Student: The target is the microcin J25-processing protein McjB C-terminal domain-containing protein: MRVKEAGRRAGEFVESVRDPAGGYRIERWPAVEGRRAGRFDLARAVAGLRTCQREKFGFLDPVDDALFLTAGLRAMGVPASFNLGREIVPAKAPASFLAWVSCDETVVSTSVPVHEEYVVVFRSEGVE

The starting minibinder is: SGYTIDFLRRGNNIIGVIVDEKGTLTIFIIPETELSDISYADDESDEEMEEELKEFFVKEEKEYYPNN

Here is the predicted structure of the unmutated complex.
């Protein structure tokens, strides 16, 4: 699937799970569609999806970014997972959180060393 | 159990995170107008603050999703 179409579908997913108060409710995650091509460049896919995201939303909110990338990558055949983590050693209570995207346990959405700084409190279901 | 309740800092705001038995993820934003019901004193322990936030989130969930 082309990145622009995947970006459109990702935007629809994010809008569908937002609530008016600024929260989220996610009952069902998008399915992984097909298989990624043999010459698939994951970094370029993420960059392209983020271009679509910026055009649609303007600002990169960490939760929106992770939701968008998860949906967009799955639409492109990548078995991406959404992660929400809490700080292991918080500077003050309550702990801060971070949202990120992983594929096959590789973090693809951030350079933050999430495995050193956060514990996962939620991870979206894998893909079939 | 299938429920997970957590509260996390998002910048200057606090969020509630709930994961139910079916794996539904709910993220609540706590409006400042509702924070007046939560004590946040300097001498309050982290455990006491966490318990107050959990009680607040349970209350908010019932008001938002009365069938839960």
């Amino acid at each position: 699937m082309r990145v622009k179409e995947a970006g459109r579908r990702a935007g629809e997913f994010v809008e569908s799970v937002r609530d008016p108060a600024g929260g989220y409710r996610i009952e069902r995650w998008p399915a992984v569609e097909g298989r990624r091509a043999g010459r698939f460049d994951l970094a370029r896919a993420v960059a392209g999806l983020r271009t679509c995201q910026r055009e649609k939303f303007g600002f990169l909110d960490p939760v929106d970014d992770a939701l968008f990338l998860t949906a967009g990558l799955r639409a492109m055949g990548v078995p991406a997972s959404f992660n929400l983590g809490r700080e292991i050693v918080p500077a003050k209570a309550p702990a801060s959180f971070l949202a990120w995207v992983s594929c096959d346990e590789t973090v693809v959405s951030t350079s933050v060393p999430v495995h050193e700084e956060y514990v996962v409190v939620f991870r979206s279901e894998g893909v079939e | 159990s299938g429920y997970t309740i957590d509260f996390l800092r998002r910048g200057n705001n606090i969020i509630g995170v709930i994961v139910d038995e079916k794996g539904t993820l709910t993220i609540f934003i706590i409006p400042e107008t509702e924070l007046s019901d939560i004590s946040y004193a300097d001498d309050e322990s982290d455990e006491e603050m966490e318990e107050e936030l959990k009680e607040f989130f349970v209350k908010e969930e019932k008001e938002y999703y009365p069938n839960n």

Tutor: All structures and outcomes here come from comparing predicted interfaces, not from measurements.

Student: What does F7I/I15Y do to the binder?

Tutor: Phe7, on the first strand, grazes target Pro94 and Ala95; Ile15, on the second, rests against target Phe97. The mutant ranks higher and becomes the parent sequence. Ile7 settles against Pro94 and Tyr15 keeps the Phe97 contact. Both may fit those rings better, but neither substitution is isolated.

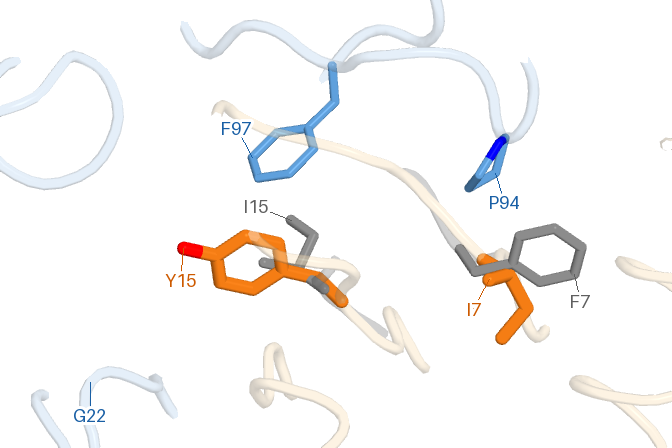
F7I/I15Y near target Gly22, Pro94 and Phe97, with old side chains gray, new ones orange and target residues blue. Only one of the repeated predictions is pictured each time, with dashes for its possible hydrogen bonds; some don't hold up in repeat predictions, and the text doesn't count them.

Student: And D6W/T24I?

Tutor: Asp6, on the first strand, forms a salt bridge with target Arg86; Thr24, on the third, touches target Arg25 and Glu27. The rank hardly moves, so the parent sequence stays. Trp6 meets target Val121, Ile24 keeps the same neighbours, and binder Glu61 pairs with Arg25. These gains may offset the lost bridge.

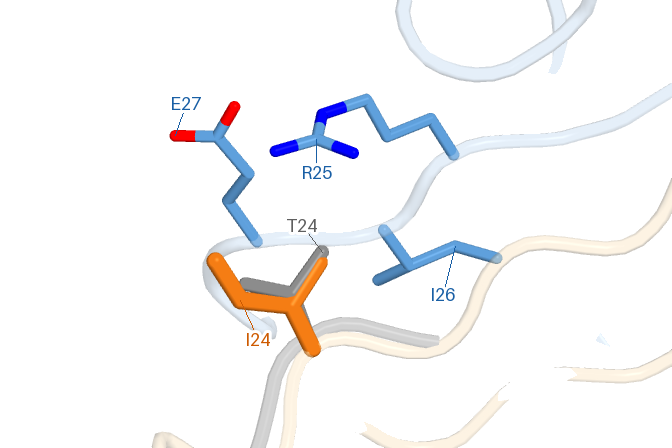
T24I beside target Arg25, Ile26 and Glu27.

Student: What about R10Y/D46E?

Tutor: Binder Arg10 pairs with target Asp61 and touches Pro62 and Phe97; Asp46, on the second helix, contacts target Ala93. This ranks about level and is not kept. Tyr10 retains Pro62 and Phe97, while Glu46 has no lasting partner, suggesting that the bridge and the Ala93 contact are dispensable.

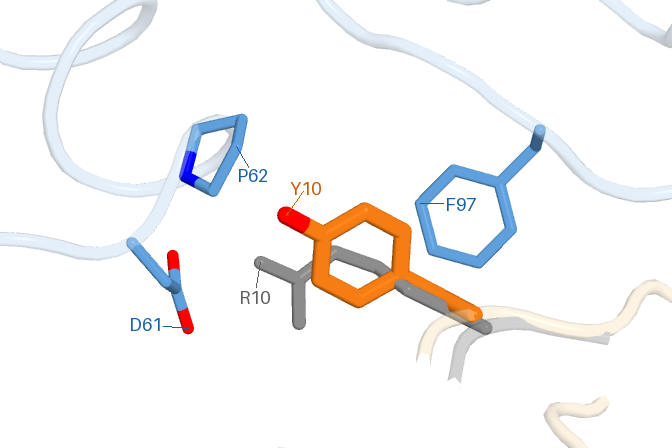
R10Y with target Asp61, Pro62 and Phe97.

Student: How does R9Y/I29Y fare?

Tutor: Binder Arg9 lies along target Lys92, Pro94 and Ser96, hydrogen bonding to Pro94's backbone; Ile29, on the third strand, meets target Gly22. The pair ranks lower and is dropped. Tyr9 keeps the backbone pairing with target Ala95 and Phe97 but loses the Pro94 bond, and Tyr29 only skims target Ala21 to Gly23. Either ring may fit poorly.

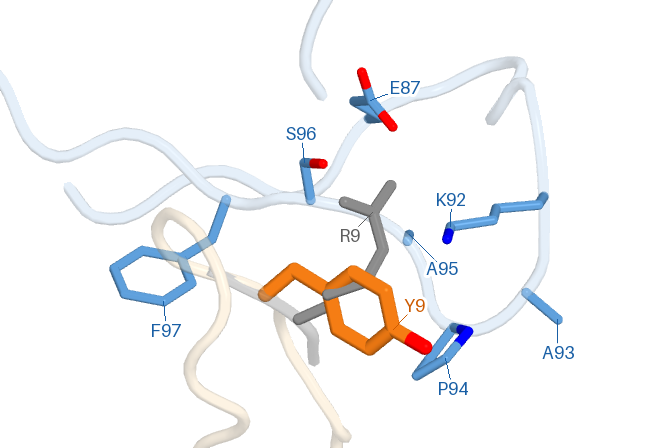
R9Y near target Glu87 and Lys92 through Phe97.

Student: And N68Q, at the binder's tail?

Tutor: Asn68 has no stable target contact. The ranking is essentially unchanged, and the parent sequence stands. Gln68 brushes target Arg25, probably too lightly to matter.

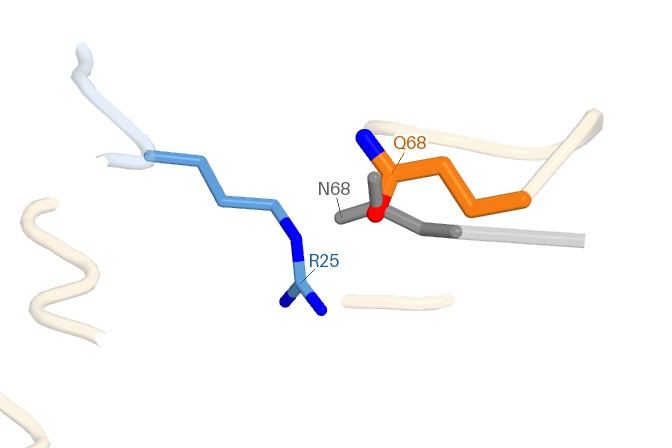
N68Q near target Arg25, with the old binder overlaid on the new pose.

Student: What happens with Y64R?

Tutor: Tyr64, on the second helix, also lacks a steady target partner. This mutant ranks far higher and becomes the parent sequence. Arg64 forms a salt bridge with target Asp19. Its long, positive side chain likely supplies a charge match that tyrosine cannot.

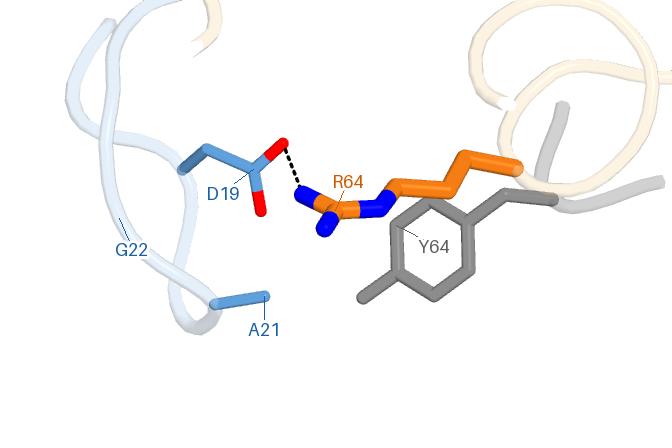
Y64R near target Asp19, Ala21 and Gly22, with the old binder overlaid on the new pose.

Student: And E50Y, on that helix?

Tutor: Glu50 leans on target Pro94. The mutant ranks much the same and is set aside. Tyr50 touches target Ala93 as well as Pro94, but extra coverage of this loop apparently adds little.

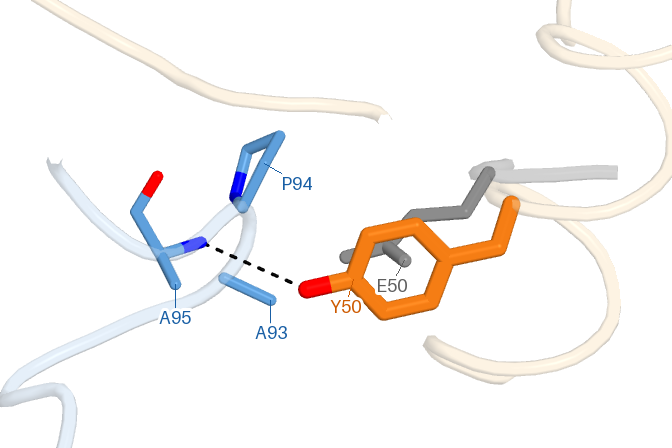
E50Y with target Ala93, Pro94 and Ala95.

Student: What does I7Q do?

Tutor: Binder Ile7 sits against target Pro94. Glutamine ranks far lower, so isoleucine stays. Gln7 still reaches Pro94, but a polar amide probably suits that nonpolar ring less well than a branched hydrocarbon does. Binder Leu25 also loses target Leu84.

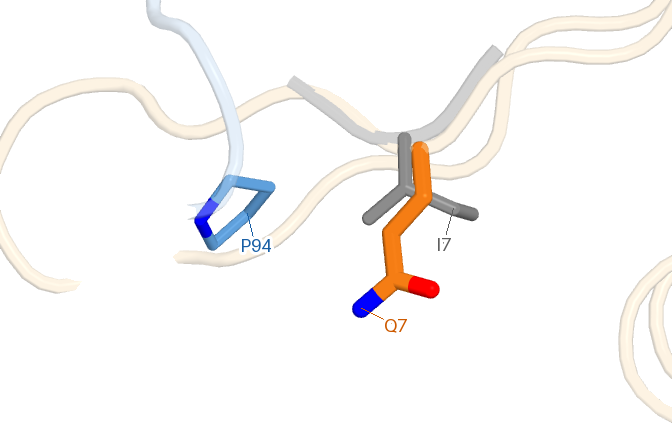
I7Q beside target Pro94.

Student: How about I7M/R10F?

Tutor: Ile7 touches target Pro94, and Arg10 target Pro62 and Phe97. The mutant ranks far lower and is discarded. Met7 only grazes Pro94 and Ala95, whereas Phe10 keeps both partners. Since tyrosine is tolerated at position 10 in R10Y/D46E, flexible methionine is the likelier cause, though this pair cannot establish that.

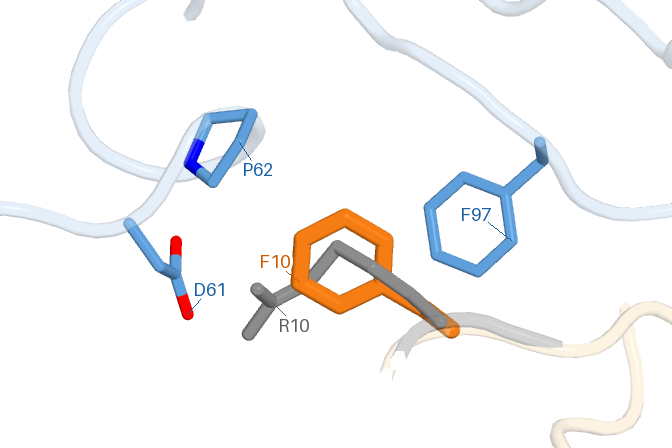
R10F with target Asp61, Pro62 and Phe97.

Student: And E61G/Y65R?

Tutor: Glu61, on the second helix, forms a salt bridge with target Arg25. Tyr65, in the following loop, lies against Arg25 and hydrogen bonds to target Asp19. This ranks lower, leaving the parent sequence in place. Gly61 loses the bridge, and Arg65 stays against Arg25 without the Asp19 bond. Those losses, neighbouring positive charges or a helix loosened by glycine could each contribute.

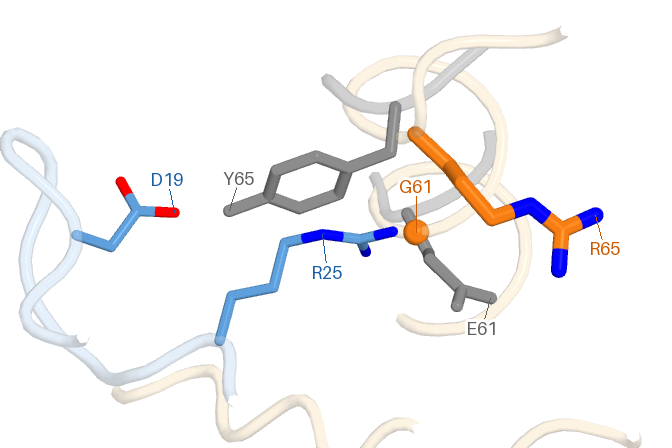
E61G/Y65R with target Asp19 and Arg25.

Student: What comes of R9W/Y15F?

Tutor: Binder Arg9 touches target Lys92 and Pro94; Tyr15 touches target Phe97 and hydrogen bonds to target Asp61. A lower rank rules this mutant out. Trp9 loses Lys92 and the backbone bond to Phe97, while Phe15 lacks the hydroxyl for Asp61. These losses may outweigh removing a positive charge near Lys92.

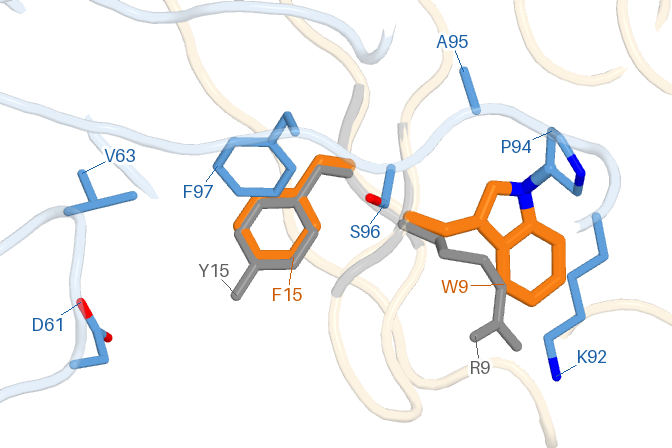
R9W/Y15F among target residues including Asp61, Lys92, Pro94 and Phe97.

Student: And T24A?

Tutor: Binder Thr24 contacts target Arg25 and Glu27. Alanine ranks about equally and is not adopted. It keeps only Glu27, while binder Asp20 gains a salt bridge to Arg25. As with isoleucine, the position seems permissive.

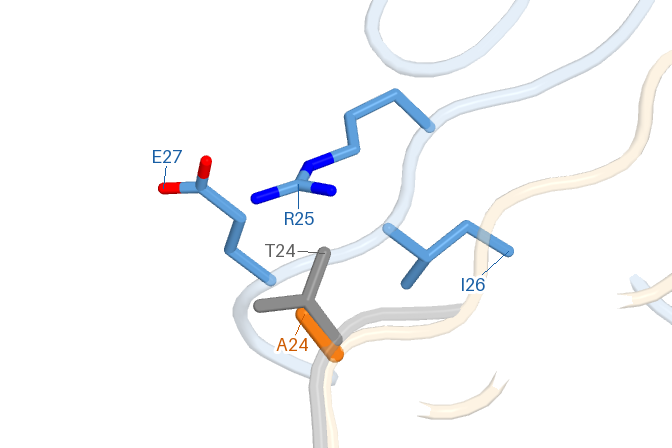
T24A beside target Arg25, Ile26 and Glu27.

Student: What about D20E/Y65I?

Tutor: Asp20, on the second strand, just reaches target Arg25; Tyr65 engages target Asp19 and Arg25. The result ranks far lower and is not retained. Glu20 remains marginal, and Ile65 loses both partners, which points to the missing tyrosine without isolating it.

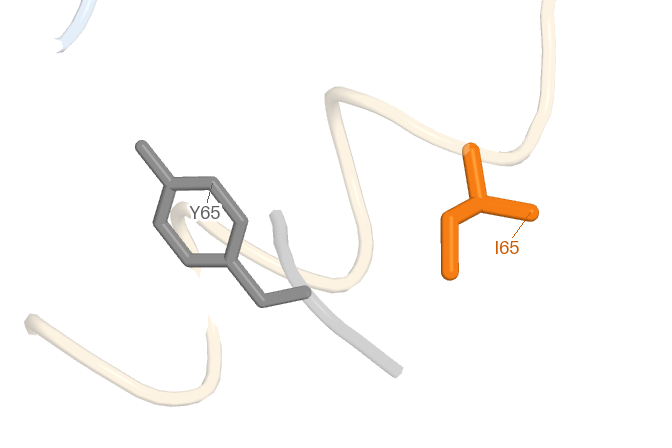
Y65I, with the old binder overlaid on the new pose and no target residue near enough to draw.

Student: How does D6M fare?

Tutor: Binder Asp6 pairs with target Arg86 and touches target Val121. Methionine ranks far lower, so aspartate remains. Met6 keeps Val121 but loses the bridge, and binder Val17 and Leu25 lose target Leu84. Charge alone cannot explain this, because D6W/T24I loses the same bridge yet holds level. Tryptophan's broad ring may compensate, although that mutant has another substitution and an earlier parent sequence.

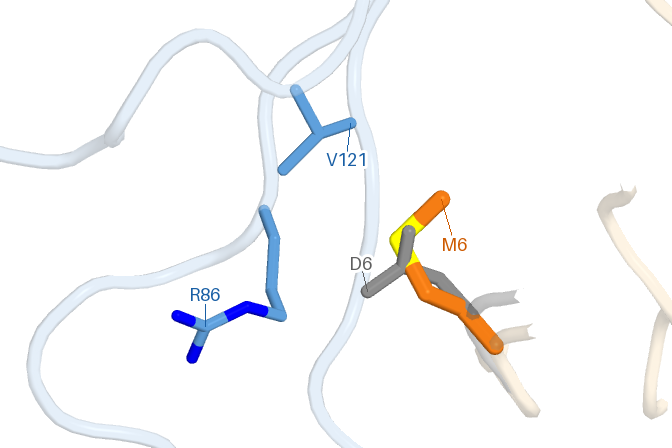
D6M with target Arg86 and Val121.

Student: And D6M/Y65Q?

Tutor: Asp6 engages target Arg86 and Val121, and Tyr65 target Asp19 and Arg25. This too ranks far lower and is dropped. Met6 retains only Val121, and Gln65 has no steady contact. Since D6M alone causes a large fall, glutamine's share is unclear.

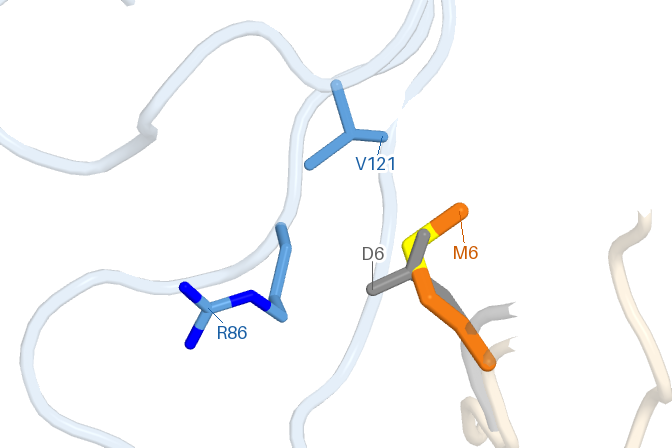
D6M beside target Arg86 and Val121.

Student: What does F28I/S39L do?

Tutor: Neither Phe28, on the third strand, nor Ser39, on the first helix, contacts the target consistently. The mutant ranks higher and becomes the parent sequence. Ile28 lightly touches target Gly22, and Leu39 target Pro94. Binder Ile29 gains a backbone hydrogen bond with Gly22, and Ile27 reaches target Val63. The benefit may be indirect, through a better seated strand, and could come from either substitution.

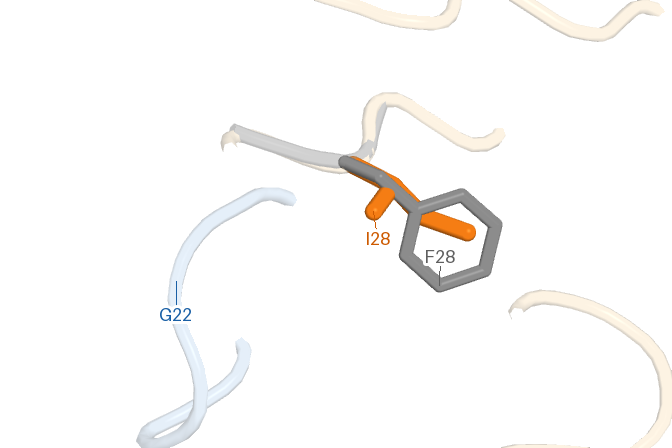
F28I near target Gly22.

Student: Which sequence ranks highest overall?

Tutor: The one carrying F7I/I15Y/F28I/S39L/Y64R, which ranks far higher than the start and has a confidently predicted interface: SGYTIDILRRGNNIYGVIVDEKGTLTIIIIPETELSDILYADDESDEEMEEELKEFFVKEEKERYPNN

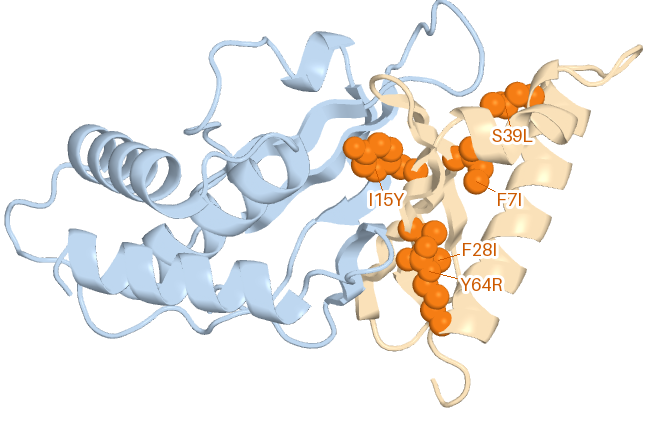
The final complex, with the target pale blue, the binder pale orange and side chains differing from the start as orange spheres.

Student: So what does this target want from a binder?

Tutor: The predictions favor backbone pairing of binder Leu25, Ile27 and Ile29 with target Ile26, Tyr24 and Gly22, and of binder Arg9 with target Ala95. Around that, they favor nonpolar contacts: branched Ile7 against target Pro94, Leu8 and Tyr15 against target Phe97, and Val17 and Val19 against target Leu84 and Phe122.

Among polar contacts, positive Arg64 facing target Asp19 has the clearest support. The favored design also offers acidic Asp6 and Glu61 to target Arg86 and Arg25, and the hydroxyls of Tyr15 and Tyr65 to target Asp61 and Asp19. Ile28 and Leu39 are favored together, while binder positions 24, 50 and 68 appear tolerant. The predictions argue against Gln7 and Met6 and, less certainly because the substitutions are paired, against Met7, aromatic residues at position 9 and replacing Tyr65.